Client: The target is an Hpt domain-containing protein from Gemmobacter: MACAVIALSPREFLREDAGAISEICDRLGPDTAARVLARSIEDLALAVAAIATQVRLHDLADVQWHSRRVQKLALGLGLISLANVAGDLRRSHSDPTAFAAVCARLMRVASRSLVGLSREWVAGR

The starting nanobody, numbered sequentially along the chain: QVQLQESGGGLVQPGGSLRLSCAASGFTLRSYAMGWFRQAPGKEREFVAASISRFGITNYADSVKGRFTISTDNAKNTVYLQMNSLNSGDTAVYYCAATDLVLFDIDRPSWYDYWGQGTQVTVSS

Backbone model:
Amino acid sequence: MACAVIALSPREFLREDAGAISEICDRLGPDTAARVLARSIEDLALAVAAIATQVRLHDLADVQWHSRRVQKLALGLGLISLANVAGDLRRSHSDPTAFAAVCARLMRVASRSLVGLSREWVAGR
Amino acid sequence: QVQLQESGGGLVQPGGSLRLSCAASGFTLRSYAMGWFRQAPGKEREFVAASISRFGITNYADSVKGRFTISTDNAKNTVYLQMNSLNSGDTAVYYCAATDLVLFDIDRPSWYDYWGQGTQVTVSS
């Protein structure tokens, strides 16, 4: 089932809560959970991409909103490192140099986290 | 702009019924997670029911299971809460809430981005 495959642990040293996805699967059943997780992963990727775009446009209000979305989705998926960096980005908005550095870190952590989830997804992707 | 408007609150005797409505504008209800929450004086806002129409998901707080039913009318972009067998513990302000994120913890108020003004439900003792 897609739930069991998604729950396979990645080989990265990023902090993850491996129980988060299995709890979703237990609560919703495997077919519904697979659809919910697929949408959640898509929403996460879109929110990260939105941050990258808004940083180029210097629109800090939208970056804050998208960072909160990244943080919420990451926590729900058990992606602890990503959630922490998203929180750091929200706290760094008043210092342009720190903000740029945290944003770069967010992009690296998000990329690694999404690749890890993607590599464990075997339902015909 | 996303807007939510509750209606249908009022005074009811124990054992009675009420139907709350939440009219949504600025989004397609099918694409959103919709929740009902309630807050009694001096208490924190607590989960009542949630629906994610896109995935066929409904969930209820244990205290209302079997008595309350959440439903949606996508054509009217409206979510309903049918409340039966009401008791004094159900007295509260009831809030409609919405988010376009897929919810893993649909019982947490912090997960929802948009809120209505609330409608008072009072069950006479």
């Amino acid at each position: 089932m897609a739930c069991a495959v998604i729950a396979l642990s990645p080989r990265e040293f990023l902090r993850e809560d491996a129980g988060a996805i299995s709890e979703i699967c237990d609560r919703l059943g495997p077919d519904t959970a697979a659809r919910v997780l697929a949408r959640s992963i898509e929403d996460l990727a879109l929110a990260v991409a939105a941050i990258a775009t808004q940083v180029r446009l210097h629109d800090l209000a939208d970056v804050q909103w998208h960072s909160r979305r990244v943080q919420k989705l990451a926590l729900g998926l058990g992606l602890i490192s990503l959630a922490n960096v998203a929180g750091d980005l929200r706290r760094s908005h008043s210092d342009p140099t720190a903000f740029a550095a945290v944003c770069a870190r967010l992009m690296r952590v998000a990329s690694r986290s999404l690749v890890g989830l993607s590599r464990e997804w075997v339902a015909g992707r | 702009q996303v807007q939510l408007q509750e209606s249908g609150g009022g005074l009811v005797q124990p054992g009675g019924s009420l139907r709350l409505s939440c009219a949504a504008s600025g989004f397609t209800l099918r694409s959103y997670a919709m929740g009902w929450f309630r807050q009694a004086p001096g208490k924190e806002r607590e989960f009542v029911a949630a629906s994610i129409s896109r995935f066929g998901i409904t969930n209820y707080a244990d205290s209302v299971k079997g008595r309350f039913t959440i439903s949606t009318d996508n054509a009217k972009n409206t979510v309903y809460l049918q409340m039966n067998s009401l008791n004094s513990g159900d007295t509260a302000v009831y809030y409609c809430a919405a988010t376009d994120l897929v919810l893993f913890d649909i019982d947490r108020p912090s997960w929802y981005d948009y809120w209505g003004q609330g409608t008072q439900v009072t069950v006479s003792s």

Consultant: All structures here are computed, and each effect reflects how a prediction model rates the interface rather than a measurement.

Client: What happens with p.Asp105Leu and p.Trp111Phe in the binder's CDR3?

Consultant: Asp105 grazes target Arg27, while Trp111 rests against target Lys72 and hydrogen-bonds to it through the backbone. The pair is predicted to be beneficial and becomes the reference. Phe111 keeps both interactions and Leu105 finds no steady partner, so the contacts leave the gain unexplained.

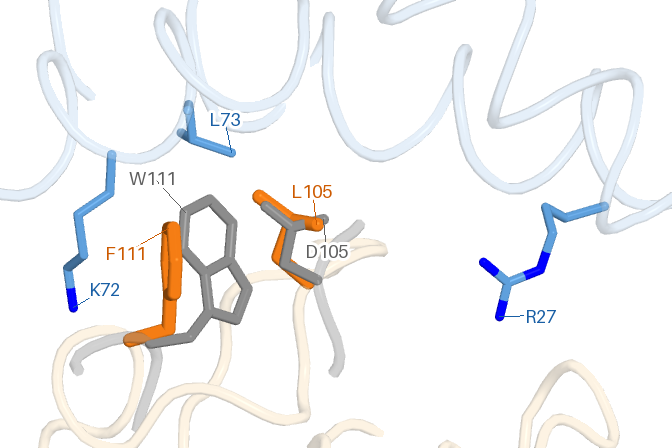
Swaps p.Trp111Phe and p.Asp105Leu near target Arg27, Lys72 and Leu73, with old side chains gray, new ones orange and target residues blue. Only one of the repeated predictions is pictured each time, with dashes for its possible hydrogen bonds; a bond that most other predictions lack is treated as absent in the text.

Client: And p.Val102Ile with p.Leu103Tyr?

Consultant: Val102 sits against target Val36 and Arg39, with a backbone hydrogen bond to Ser40; Leu103 lies on target Lys72 and Leu73. This variant ranks lower, and the model cannot place it reliably. Both swaps add bulk, so crowding is plausible.

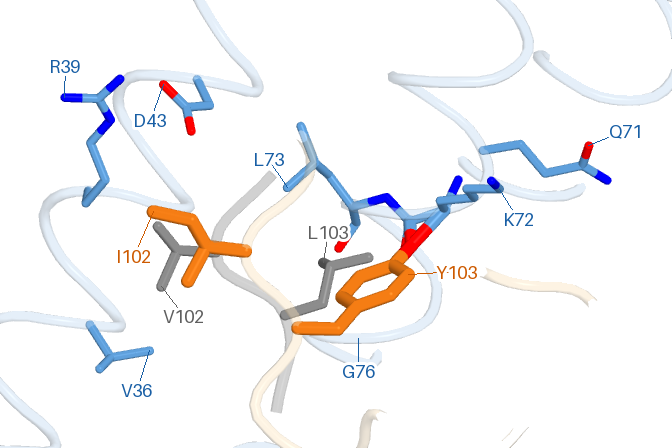
Swaps p.Val102Ile and p.Leu103Tyr beside target Val36, Arg39, Lys72 and Leu73.

Client: What about p.Ser110Asp, p.Phe111Leu and p.Tyr112Ile?

Consultant: Ser110 makes a backbone hydrogen bond to target Arg68, Phe111 holds target Lys72, and Tyr112 skims both. The trio comes out behind in the prediction, with no dependable binding arrangement. Losing two aromatic rings might unsettle the loop, though Asp110 could equally be responsible.

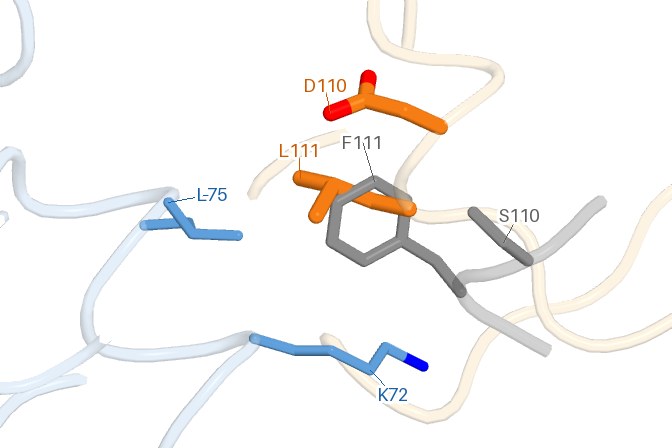
Swaps p.Phe111Leu and p.Ser110Asp near target Lys72 and Leu75.

Client: How does p.Phe55Trp fare in CDR2?

Consultant: Phe55 covers target Arg35 and Val36. With tryptophan, the nanobody is less likely to bind, by the model. Trp55 retains only Arg35, and binder Val102 also loses Val36, suggesting that the double ring fits this hydrophobic spot poorly.

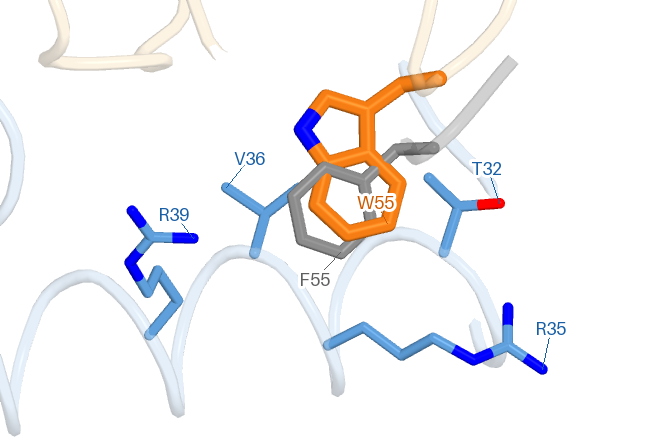
Swap p.Phe55Trp beside target Arg35, Val36 and Arg39.

Client: And p.Phe104Leu?

Consultant: Phe104 nestles against target Ile24 and Leu28. Leucine is predicted to be advantageous and joins the reference. It keeps both partners and adds target Arg27, although binder Ile57 loses its packing on Thr32, as does Phe111 on Lys72. A smaller, flexible hydrophobic side chain may settle better here.

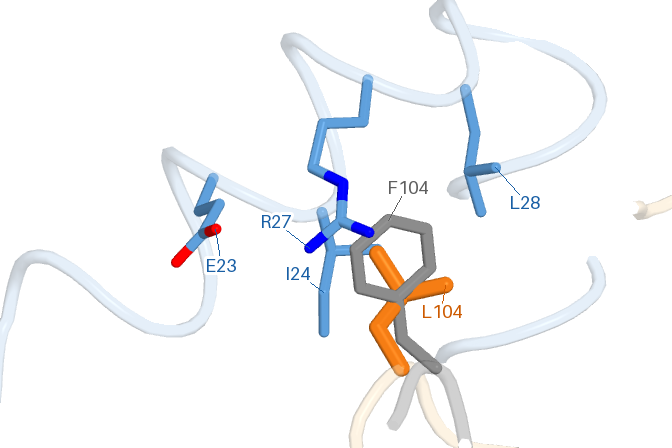
Swap p.Phe104Leu among target Glu23, Ile24, Arg27 and Leu28.

Client: What do p.Ser31Thr, p.Tyr32Trp and p.Arg54Glu do together?

Consultant: The binder's Ser31 and Tyr32, in CDR1, have no stable contacts, and its Arg54 sits near the equally positive target Arg39. The variant ranks higher, and all three swaps carry forward. Glu54 forms a salt bridge with Arg39 and a backbone hydrogen bond to target Arg35. Thr31 gains a backbone hydrogen bond to Arg39, while Trp32 stays unengaged. Turning repulsion into attraction is a likely contributor, but it is not tested alone.

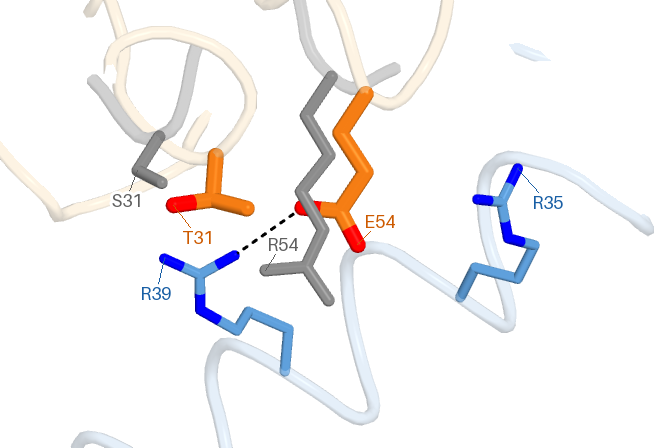
Swaps p.Arg54Glu and p.Ser31Thr near target Arg35 and Arg39.

Client: How about p.Phe55Arg, p.Leu101Trp and p.Leu103Gly?

Consultant: On the target, Phe55 contacts Arg35 and Val36; Leu101 contacts Arg69, Lys72 and Leu73; and Leu103 contacts Leu73 and Gly76. The combination is predicted to be severely damaging, and its placement is uncertain. Positive charge beside Arg35, bulk at 101 or a floppier loop from glycine could each contribute.

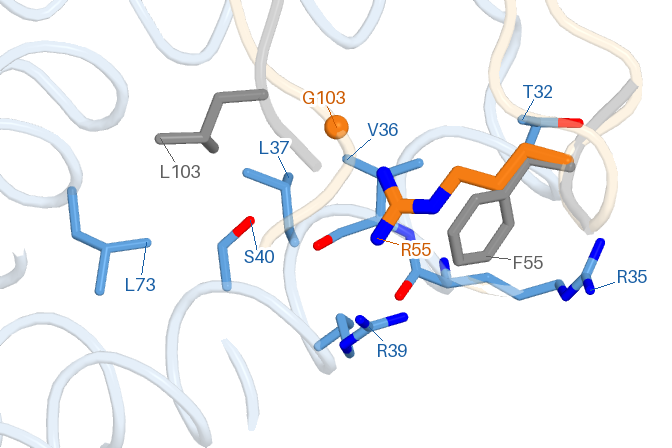
Swaps p.Phe55Arg and p.Leu103Gly, overlaid on the reference pose, near target Arg35, Val36, Arg39 and Leu73.

Client: And p.Phe55Tyr, p.Thr99Asp and p.Leu105Phe?

Consultant: Phe55 lies on target Arg35 and Val36, Thr99 brushes target Lys72, and Leu105 now rests on target Leu75 and Gly76. The set is predicted to be neutral, so the reference stands. Both new rings preserve the packing, Tyr55 hydrogen-bonds to Arg39, and Asp99 forms a salt bridge with Lys72. Exposed polar pairs may barely repay the cost of shedding water.

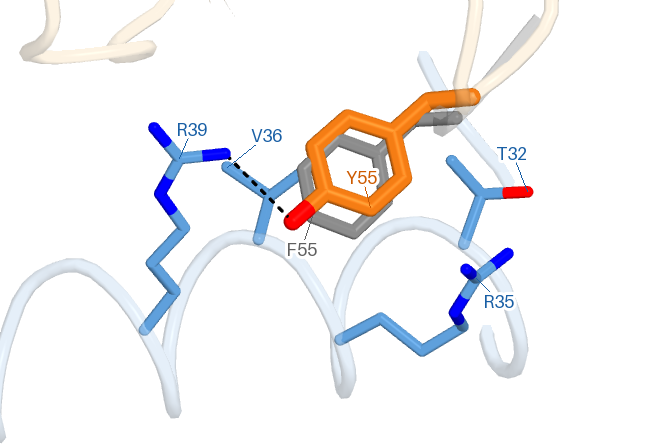
Swap p.Phe55Tyr beside target Arg35, Val36 and Arg39.

Client: What of p.Asn59Lys, p.Asp100Gln and p.Ser110Thr?

Consultant: Asn59 just reaches target Arg27. Asp100 has a salt bridge with target Arg69 and a backbone hydrogen bond to Arg39, while Ser110 has its backbone bond to Arg68. This variant comes out behind in the prediction. Thr110 keeps that bond, but Gln100 loses both of its interactions, Lys59 brings like charge near Arg27, and binder Leu101 slips off Arg69. Making the binder more positive probably suits these arginines poorly.

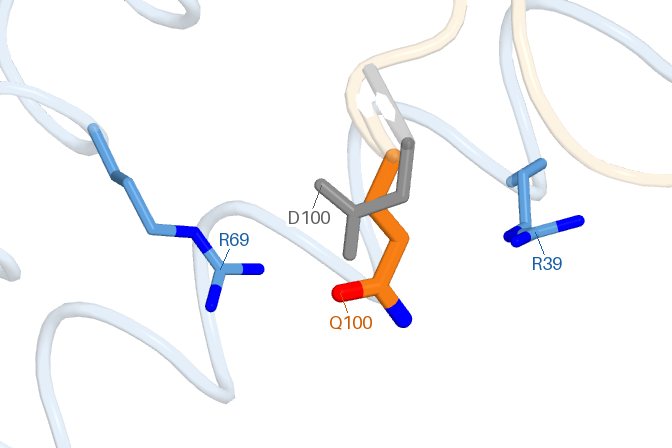
Swap p.Asp100Gln near target Arg39 and Arg69.

Client: And p.Thr28Pro with p.Leu103Ala?

Consultant: Binder Thr28 has no steady partner, and Leu103 leans on target Leu73 and Gly76. The model finds this variant more likely to bind, making it the reference. Pro28 stays out of contact and Ala103 only grazes Gly76, so new contacts are not the explanation. Proline might stiffen CDR1, or alanine might ease crowding.

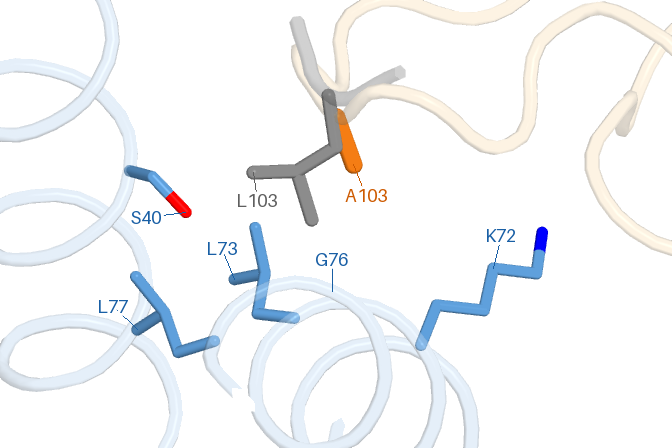
Swap p.Leu103Ala near target Ser40, Leu73 and Gly76.

Client: How do p.Leu104Val and p.Tyr112Arg perform?

Consultant: Leu104 fits against target Ile24 and Arg27, and Tyr112 lightly touches target Lys72. The pair ranks far lower, with no trustworthy pose. Valine may be too short to reach its partners, and arginine may be repelled by the basic patch around Lys72.

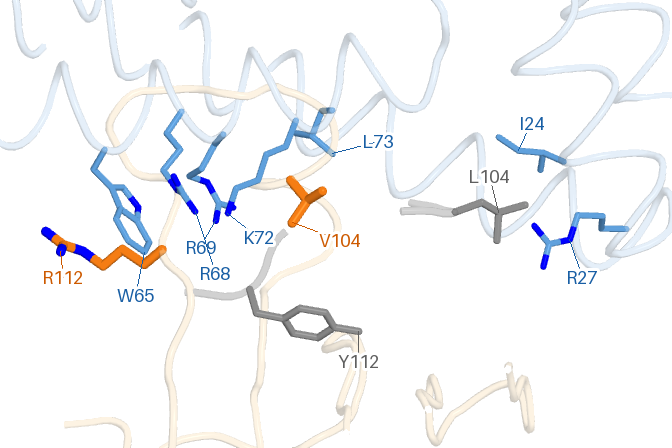
Swaps p.Leu104Val and p.Tyr112Arg, overlaid on the reference pose, near target Ile24, Arg27, Arg68 and Lys72.

Client: What about p.Leu101Asn and p.Ser110Glu?

Consultant: Leu101 spans target Arg69, Lys72 and Leu73, while Ser110 now only skims target Arg68 and Lys72. The effect is predicted to be strongly deleterious. Asn101 trades its packing for a hydrogen bond to Arg69, and Glu110 gains nothing. Binder Val102 also loses Val36, and binder Asp113 and Tyr114 lose target Trp65. Leucine may anchor the loop on Leu73 and the carbon stems of the basic residues, although Glu110 could share the blame.

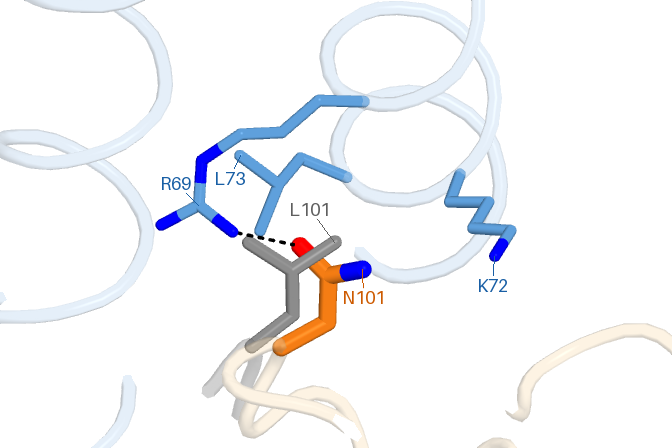
Swap p.Leu101Asn beside target Arg69, Lys72 and Leu73.

Client: And p.Ser110Val alone?

Consultant: Ser110 is at the fringe of target Arg68 and Lys72. Valine ranks lower, though its contacts are just as faint. Every variant replacing this serine has fallen behind, so its small size may suit the loop's shape, but only this one isolates the position.

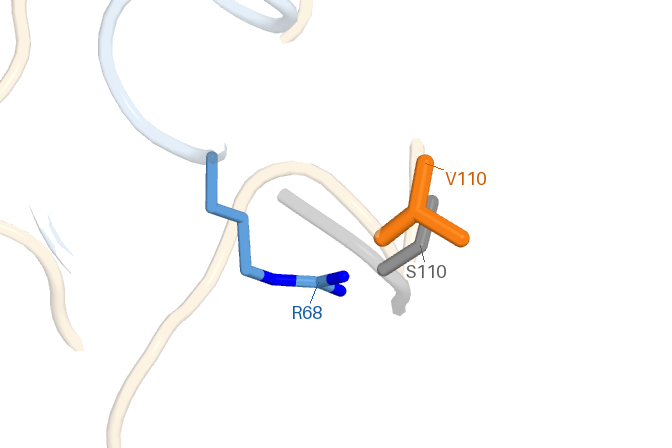
Swap p.Ser110Val near target Arg68.

Client: What does p.Phe55Tyr do by itself?

Consultant: Phe55 now packs against target Arg35, Val36 and Arg39. Tyrosine is predicted to be tolerated, ranking about level, and the reference keeps phenylalanine. Tyr55 hydrogen-bonds to Arg39 instead of packing on it. Binder Glu54 gains a salt bridge with Arg35, but Thr31 loses its bond to Arg39, so the changes may cancel.

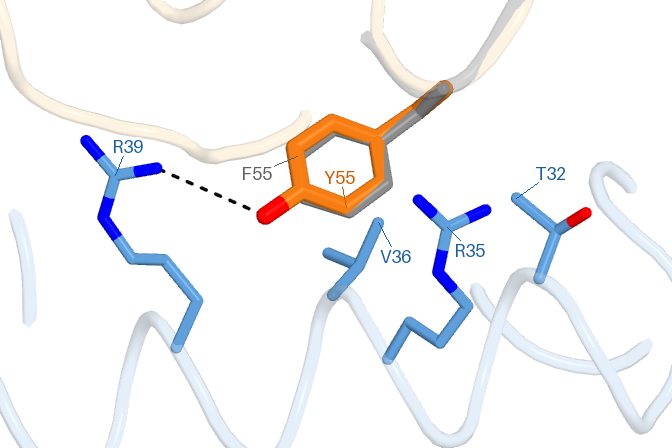
Swap p.Phe55Tyr near target Thr32, Arg35, Val36 and Arg39.

Client: And p.Asn59Glu with p.Leu105Phe?

Consultant: Asn59 brushes target Arg27, and Leu105 covers target Leu75 and Gly76. The pair comes out behind in the prediction. Yet Glu59 forms a salt bridge with Arg27, Phe105 keeps the packing, and binder Leu104 adds target Glu23. These contacts do not account for the drop.

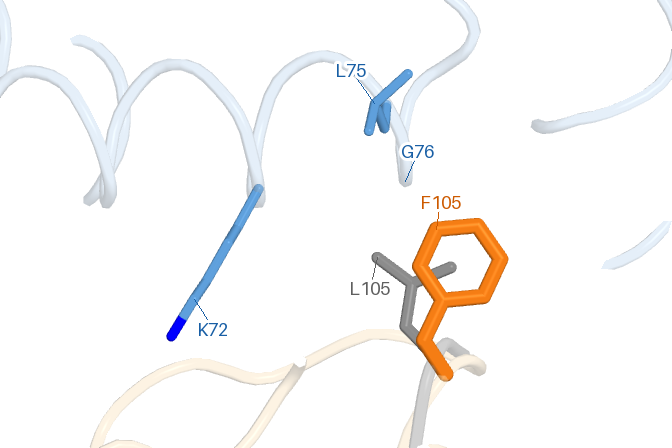
Swap p.Leu105Phe near target Lys72, Leu75 and Gly76.

Client: Which design is best overall?

Consultant: The one combining p.Thr28Pro, p.Ser31Thr, p.Tyr32Trp, p.Arg54Glu, p.Leu103Ala, p.Phe104Leu, p.Asp105Leu and p.Trp111Phe. It ranks far higher than the start, with a confidently predicted interface.

Its sequence: QVQLQESGGGLVQPGGSLRLSCAASGFPLRTWAMGWFRQAPGKEREFVAASISEFGITNYADSVKGRFTISTDNAKNTVYLQMNSLNSGDTAVYYCAATDLVALLIDRPSFYDYWGQGTQVTVSS

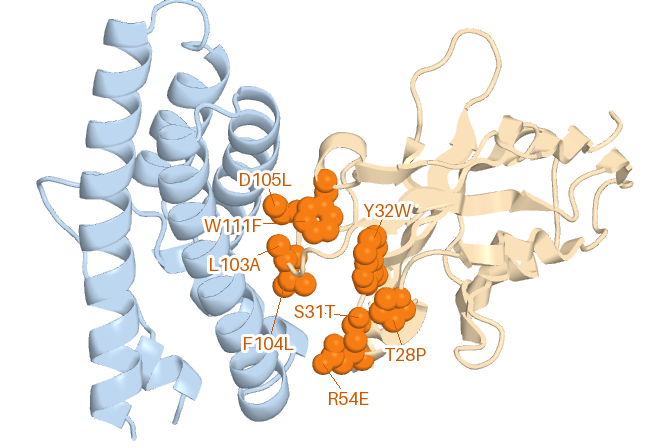
The whole final complex, with the target pale blue, the binder pale orange and side chains that differ from the start as orange spheres.

Client: So what does this target want from a binder?

Consultant: The predictions favor moderately sized hydrophobic side chains against its helices, bordered by acids. Naming the binder first, Leu101 sits on Leu73 and its basic neighbors, Val102 on Val36, Leu104 on Ile24 and Arg27, and Leu105 on Leu75 and Gly76. Phenylalanine or tyrosine at 55 covers Arg35 and Val36, while Ile57 meets Leu28 and Tyr114 meets Trp65. Among the acids, Glu54 pairs with Arg39, Asp100 with Arg69, and Asp113 with Arg68 and Lys72.

The model also favors keeping Ser110 and disfavors tryptophan at 55. Less certainly, since the evidence comes from combined swaps, it accepts alanine at 103 and argues against bulky or polar replacements for Leu101, shortening Leu104, and adding positive charge near the target's arginines and lysine. An extra salt bridge or hydrogen bond does not guarantee a better prediction.